# Shaping a Nanobody Against an Hpt Domain-Containing Protein

The target is an Hpt domain-containing protein from a Flavobacteriales bacterium.

Target sequence: MNTPSIDLSYLERLYKGDRARVHAWVNIYLEELPILLERMDTCIQQDDAAGLVQVLHDLRPQAHYLGAREMHDILERMGSEARSRGASACTSRALELRAVCQAVERSLRTSFRPA

Starting nanobody, numbered sequentially rather than by an antibody scheme: QVQLVESGGGSVQAGGSLRLSCAASGYSLTIIAAGWFRQAPGKEREGVAALNSSGTGQYYADSVKGRFTVSLDNAKNTVYLQMNSLKPEDTALYYCAAYVRQRDPSGTVYYEVYWGQGTQVTVSA

A model of the two together, with the target as the first chain:
Amino acid sequence: MNTPSIDLSYLERLYKGDRARVHAWVNIYLEELPILLERMDTCIQQDDAAGLVQVLHDLRPQAHYLGAREMHDILERMGSEARSRGASACTSRALELRAVCQAVERSLRTSFRPA
Amino acid sequence: QVQLVESGGGSVQAGGSLRLSCAASGYSLTIIAAGWFRQAPGKEREGVAALNSSGTGQYYADSVKGRFTVSLDNAKNTVYLQMNSLKPEDTALYYCAAYVRQRDPSGTVYYEVYWGQGTQVTVSA
Repeated sequence: MNTPSIDLSYLERLYKGDRARVHAWVNIYLEELPILLERMDTCIQQDDAAGLVQVLHDLRPQAHYLGAREMHDILERMGSEARSRGASACTSRALELRAVCQAVERSLRTSFRPA
Repeated sequence: QVQLVESGGGSVQAGGSLRLSCAASGYSLTIIAAGWFRQAPGKEREGVAALNSSGTGQYYADSVKGRFTVSLDNAKNTVYLQMNSLKPEDTALYYCAAYVRQRDPSGTVYYEVYWGQGTQVTVSA
């Protein structure tokens, strides 16, 4: 059984059902995500654990607002690994995070397709 | 469309070796990073080994360090996992994943992660 990759109910409550404002928030998220993920890769390459932890902190509220449980879980595990083992130990987890973010993006684009 | 196809799985006795291959095919692609994951029945999927195309940032799970080696052949767009000194605990379905840069025929560049279907590795005592 597949778990939904997102749950927009939090954003919908935040914006009192104004779907246009939810969509605007989602578009900003989609524009900023590649920048954050590129910073993630740079931190891993440089073994910059502090920088990586900061990127993950920037991403965690995004996962919360999107109800993206798998994304949230990976971010927590990756943060713990970065602190205890260093950023270079996160190469495999970064691939998983990118895959989950890709699935989240597809679900978001489906949610806002024209009828 | 990019496809990842794993091969090289099978059955082997403990102490034996296997080499897994993951061939990426598609229009105008470059592997940026790739890795191997495994999942045994009733267990969560775990990352086994990963690398980026620059050859830096190699990762190995503690349970496989010293026994497994990940490598990338850029010319063939193929990722390998050499598995030596295999143990029954290594029994699992092994998947590859790759973060791929692509250029479509119109010249637009985009990046995606792809997964293979998996190849079974079974290690008997």

All structures and effects on binding described here are computed estimates that no experiment has tested.

## The CDR loops against the target's helices

What happens to predicted binding with the binder substitutions Ala50 to Leu and Val113 to Ile is that it falls sharply. In the starting design, our first reference, Ala50 in CDR2 rests against target Thr91 and Ser92. Val113 in CDR3 lies on target Arg98 and Ala99 and makes a backbone hydrogen bond to target Gln102. Both replacements are larger, so crowding is plausible, but the variant has no reliable bound structure from which to assign blame.

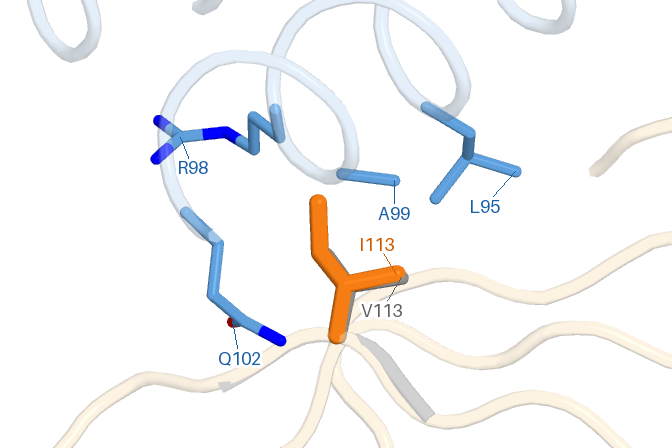
Val113 to Ile is overlaid on the reference pose near target Arg98, Ala99 and Gln102, with the old side chain gray, the new one orange and target residues blue. Dashes in these pictures mark polar contacts in a single prediction; the discussion ignores those that don't recur across predictions.

With Tyr59 to Ser and Tyr99 to Arg, the modeled binder appears to bind about as tightly as the reference. In CDR2, Ser59 keeps the tyrosine's contact with target Ala89 but loses target Ser92. In CDR3, Tyr99 hydrogen-bonds to target Arg98, whereas Arg99 forms a salt bridge with target Glu38 while bringing its positive charge close to that same Arg98. Gains and losses may cancel, and neither substitution is kept.

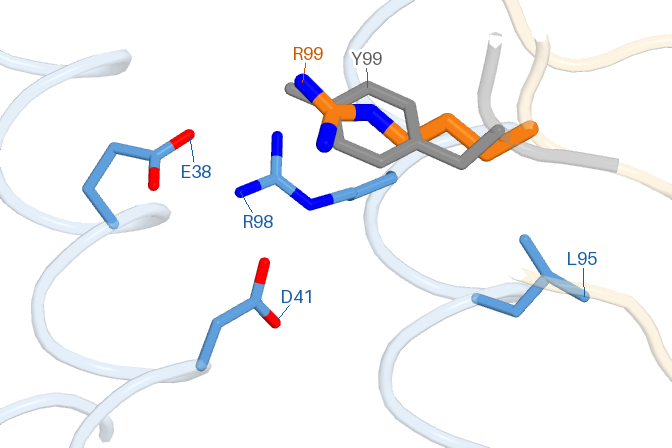
Tyr99 to Arg is shown with target Glu38, Asp41, Leu95 and Arg98.

Changing Gly35 to Ala, Leu51 to Glu and Gly57 to Ala makes predicted binding weaker. Ala35 in CDR1 gains contact with target Ser92, but Ala57 in CDR2 loses the glycine's backbone hydrogen bond to target Thr91. Glu51, like the leucine, only grazes that threonine. The lost bond may matter, although the three effects cannot be separated.

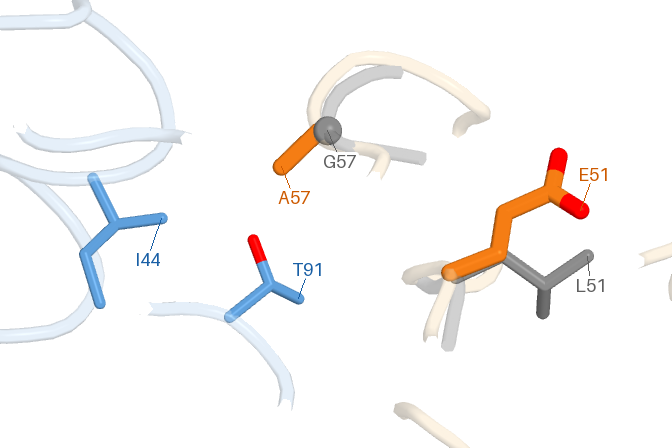
Gly57 to Ala and Leu51 to Glu are shown with target Ile44 and Thr91.

The computed effect of Ala97 to Leu, Tyr99 to His and Glu112 to Met, all in CDR3, is roughly neutral. Leu97 adds nonpolar packing against target Leu95 and Ala99. His99 still touches target Arg98 but loses the hydrogen bond, and Met112 gives up a salt bridge to target Arg106. Better packing may offset the lost polar contacts, and the reference stands.

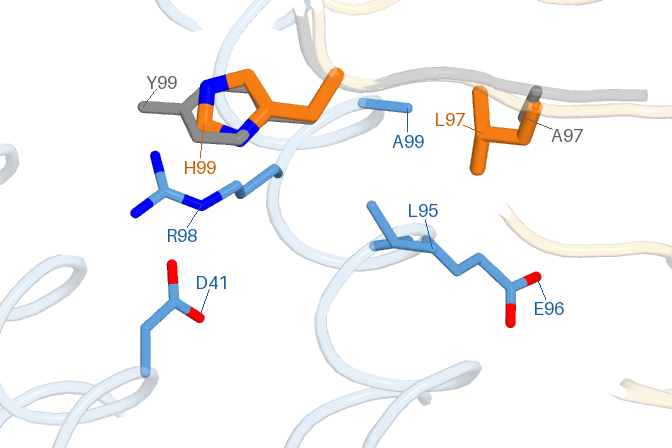
Tyr99 to His and Ala97 to Leu are shown with target Leu95, Arg98 and Ala99.

Combining Ala33 to His, Ala50 to Gln and Val113 to Asn is expected to weaken binding greatly. Ala33 in CDR1 originally just brushes target Leu95. The variant enlarges two small residues and makes a packed valine polar, any of which could disturb the fit, but it yields no trustworthy complex to inspect.

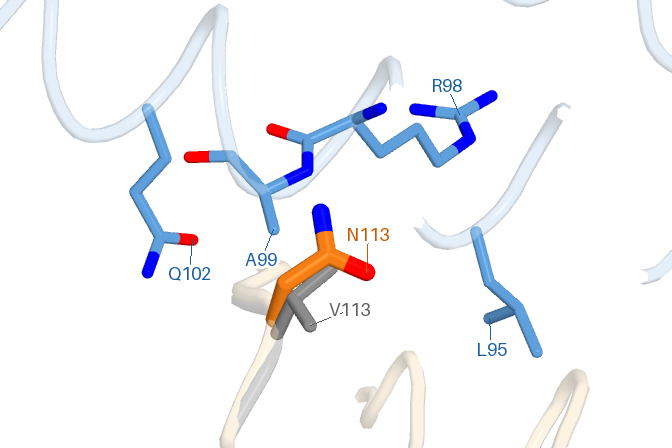
Val113 to Asn is overlaid on the reference pose beside target Arg98, Ala99 and Gln102.

If Ala34 to Asp, Leu51 to Ile and Tyr59 to Phe go ahead, the reference is predicted to remain by far the better binder. In the reference, Ala34 in CDR1 and Leu51 only skim the target, while Tyr59 leans on target Ala89 and Ser92. The variant cannot be placed reliably, so contacts do not explain the loss. One possibility is that a charge at binder position 34 disturbs the nanobody's own packing.

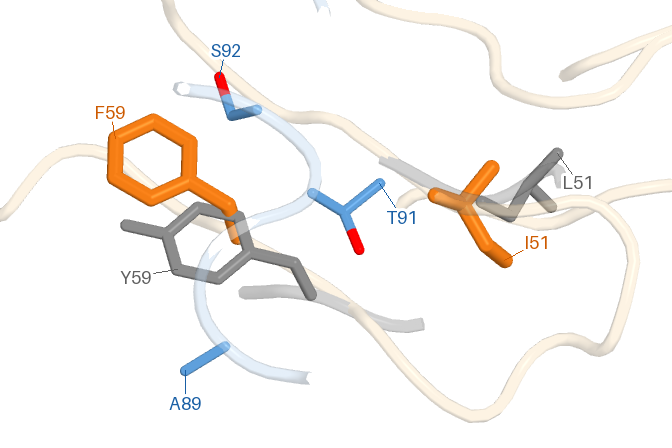
Tyr59 to Phe and Leu51 to Ile are shown with target Ala89, Thr91 and Ser92.

## CDR3 and the target's charged side chains

With Tyr99 to Glu alone, predicted binding goes down. The glutamate replaces the hydrogen bond to target Arg98 with a salt bridge, but it also approaches the negative target Asp41. Repulsion probably outweighs the attraction. Where opposite charges sit together on a target, a side chain that pairs with one risks repelling the other.

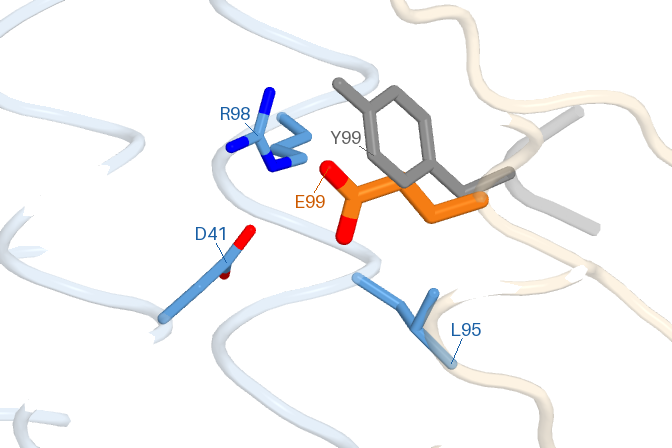
Tyr99 to Glu is shown with target Asp41, Leu95 and Arg98.

With Glu112 to Tyr, the binder appears in the model to hold the target about as tightly, and the reference stays. Contact with target Gln102 survives, while the salt bridge to target Arg106 disappears. As with Met112, this suggests that the bridge contributes little, which is common when water competes for both charges.

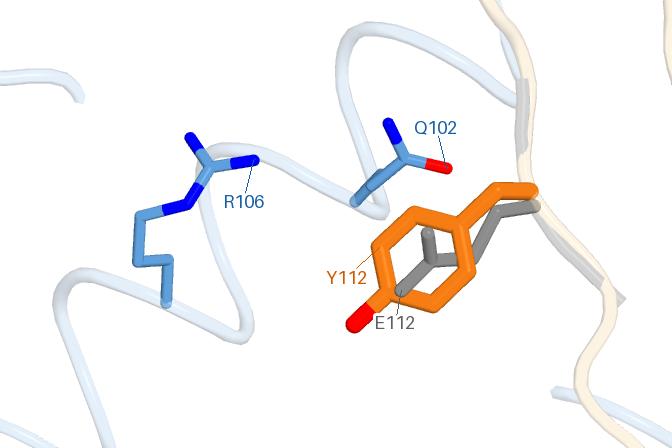
Glu112 to Tyr is shown with target Gln102 and Arg106.

## CDR2 at target Thr91 and Ser92

Ala50 to Met makes predicted binding much weaker. The alanine's methyl group fits against target Thr91 and Ser92, and with methionine no dependable bound arrangement emerges. This single substitution suggests there is little room here, which could also account for the variants containing Leu50 and Gln50.

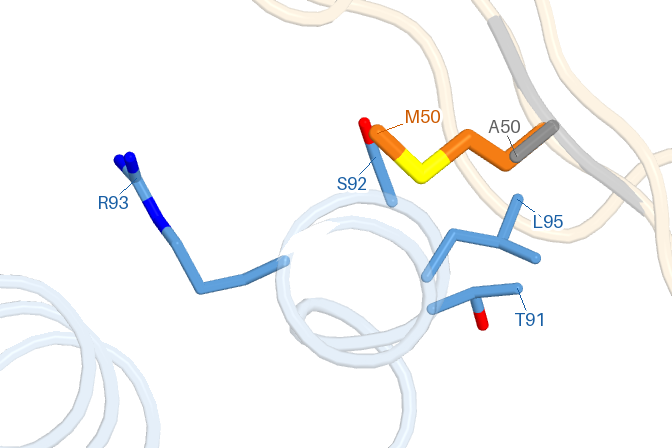
Ala50 to Met is overlaid on the reference pose near target Thr91, Ser92, Arg93 and Leu95.

The predicted effect of Tyr59 to Asp, judged against the reference, is an improvement. Where tyrosine simply lies against target Ala89 and Ser92, aspartate hydrogen-bonds to the backbone of target Thr91 and Ser92 and to the serine's side chain. Binder Tyr60 also gains a backbone hydrogen bond to target Arg85. The target passes from loop into helix here, and a short carboxylate likely suits the free backbone NH groups at a helix's start. This variant becomes the reference.

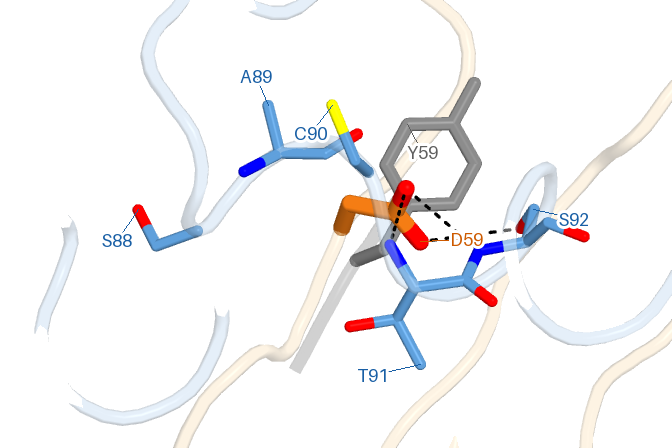
Tyr59 to Asp is shown with target Ala89, Thr91 and Ser92.

## CDR3 and CDR2 across the helical face

Tyr99 to Gln together with Tyr111 to Gln is expected to improve binding. Gln99 stays against target Arg98 and now hydrogen-bonds to target Asp41. Gln111 in CDR3 bonds to target Glu38, where the tyrosine has no lasting contact, and binder Thr56 gains a bond to the backbone of target Gln45. Neutral amides both donate and accept hydrogen bonds, which may suit this patch of mixed charge. Neither substitution can be credited alone, and both enter the reference.

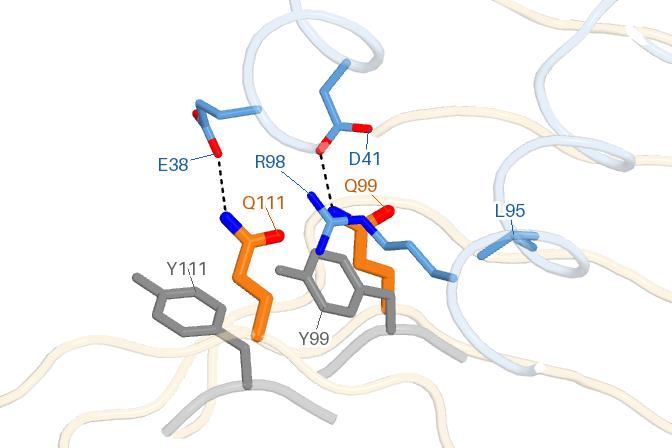
Tyr99 to Gln and Tyr111 to Gln are shown with target Glu38, Asp41 and Arg98.

If Ala50 to Asn, Gln99 to Tyr and Val113 to Trp are made, the reference is predicted to be much the better binder. No credible complex is available to show why. Enlarging Ala50 is again a suspect, but the variant also removes the amide that bonds to target Asp41 and puts a bulky ring where valine meets target Arg98 and Ala99.

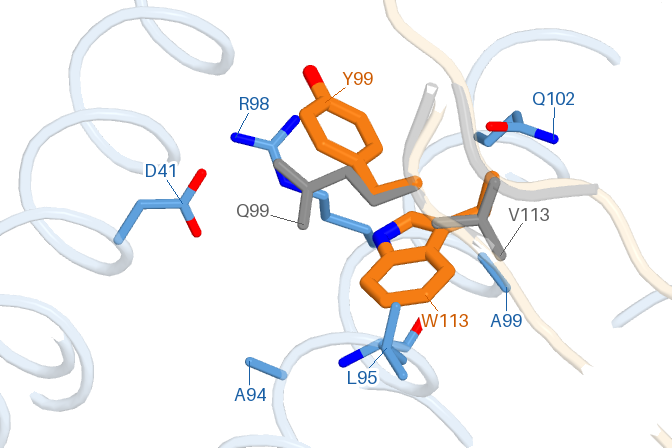
Val113 to Trp and Gln99 to Tyr are overlaid on the reference pose near target Asp41, Arg98, Ala99 and Gln102.

What happens with Thr56 to Asn, Asp59 to Ser and Gln99 to Glu is that computed binding drops steeply. Asn56 in CDR2 loses the bond to target Gln45, and Ser59 touches target Ala89 without the aspartate's hydrogen bonds. Glu99 again pairs with target Arg98 while sitting near target Asp41, and binder Gln111 lets go of target Glu38. The loss probably reflects damage to both loops' polar contacts.

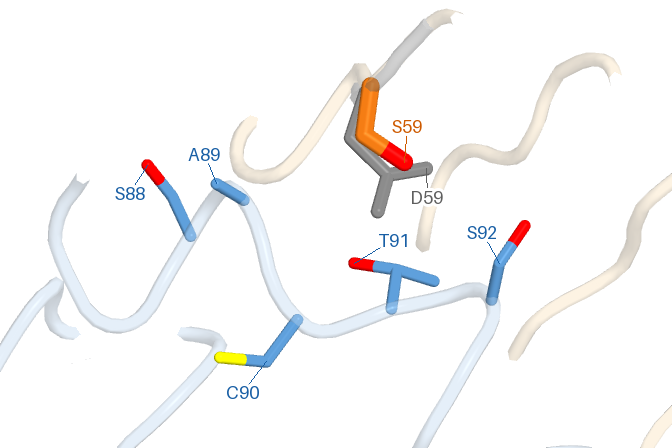
Asp59 to Ser is shown with target Ala89, Thr91 and Ser92.

With Thr30 to Ser, Gly57 to Ser and Val100 to Ile, the modeled binder appears to bind more tightly. Glycine offers only a backbone bond to target Thr91, whereas Ser57 bonds to that threonine and to the backbone of target Ser88, against which it also nestles. Binder Thr56 and Asp59 gain packing, though Tyr60 loses its bond to target Arg85. Positions 30 in CDR1 and 100 in CDR3 make no consistent target contact before or after, so Ser57 is a plausible but unisolated contributor. All three pass into the reference.

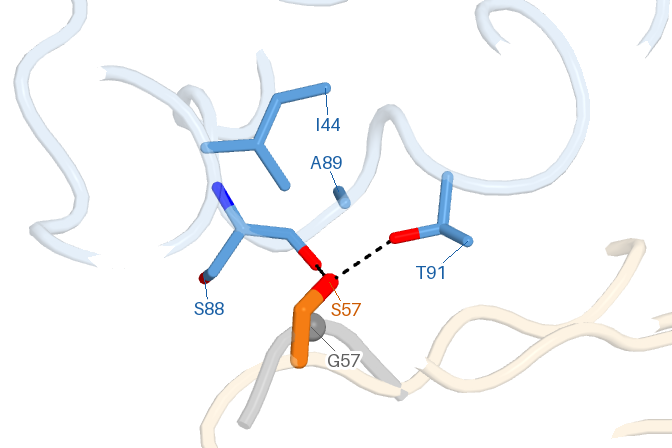
Gly57 to Ser is shown with target Ile44, Ser88, Ala89 and Thr91.

Val113 to Leu makes predicted binding weaker. Leucine retains the valine's contacts with target Arg98, Ala99 and Gln102 and even adds target Leu95, so the contacts do not explain the result. Touching more of the target does not guarantee a better fit.

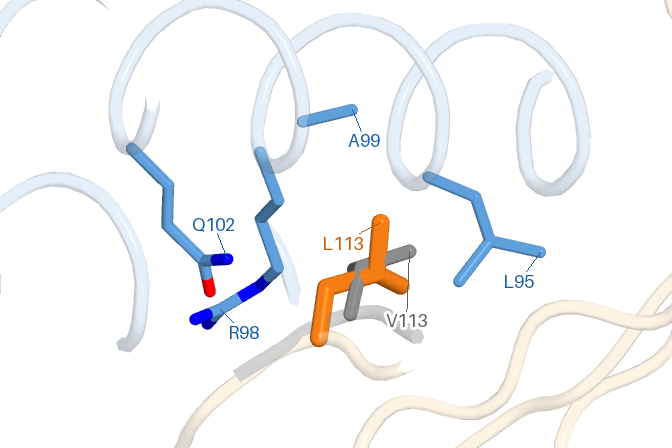
Val113 to Leu is shown with target Leu95, Arg98, Ala99 and Gln102.

## CDR2 beside the target's Ser88 loop

The computed effect of Gln58 to Lys is essentially neutral. Glutamine only brushes target Ser88 and Ala89, and lysine only that serine. The new charge finds no partner on the target, which may be why it matters so little, and Gln58 stays.

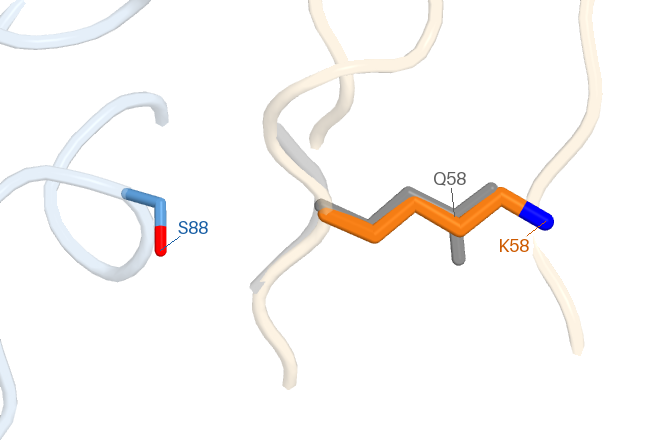
Gln58 to Lys is shown with target Ser88.

Ser57 to Phe is expected to weaken binding. The ring lies against target Asp47 and Ser88 but cannot replace the serine's hydrogen bonds. Binder Thr56 also loses its hold on target Gln45, and Asp59 its packing against target Ser92, suggesting that the bulk displaces neighboring parts of CDR2. Ser57 is retained.

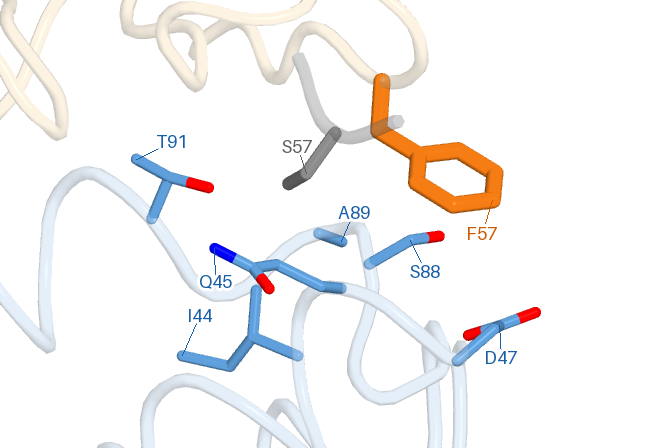
Ser57 to Phe is shown with target Gln45, Asp47, Ser88 and Thr91.

## The interface as a whole

The best design carries Thr30 to Ser, Gly57 to Ser, Tyr59 to Asp, Tyr99 to Gln, Val100 to Ile and Tyr111 to Gln. It is predicted to bind far better than the starting design, with a confidently modeled interface.

Final sequence: QVQLVESGGGSVQAGGSLRLSCAASGYSLSIIAAGWFRQAPGKEREGVAALNSSGTSQDYADSVKGRFTVSLDNAKNTVYLQMNSLKPEDTALYYCAAQIRQRDPSGTVYQEVYWGQGTQVTVSA

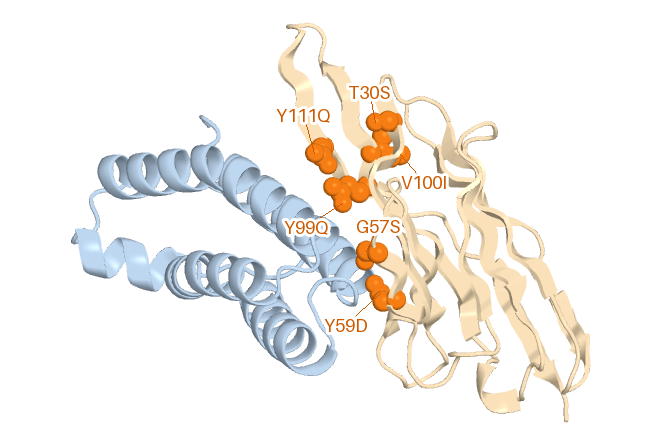
The final complex shows the target in pale blue and the binder in pale orange, with side chains that differ from the start as orange spheres.

In CDR2, the predictions favor compact side chains with well-placed hydrogen bonds: aspartate at 59 for target Thr91 and Ser92, serine at 57 for target Ser88 and Thr91, and threonine at 56 for target Gln45. Binder position 50 is best left as alanine, since every variant that enlarges it fares far worse.

In CDR3, they favor neutral amides at 99 and 111, tested as a pair, facing target Glu38, Asp41 and Arg98, and valine at 113 against target Arg98 and Ala99. The framework supports these loops in the final model, with Phe37 on target Ser92 and Leu95, Trp115 on target Met1 and Ala99, and Asp62 paired with target Arg85.

Binder positions 58 and 112 appear to tolerate the substitutions tried. The predictions argue against added bulk at binder positions 50 and 113, a large ring at 57, and a negative charge at 99 beside target Asp41.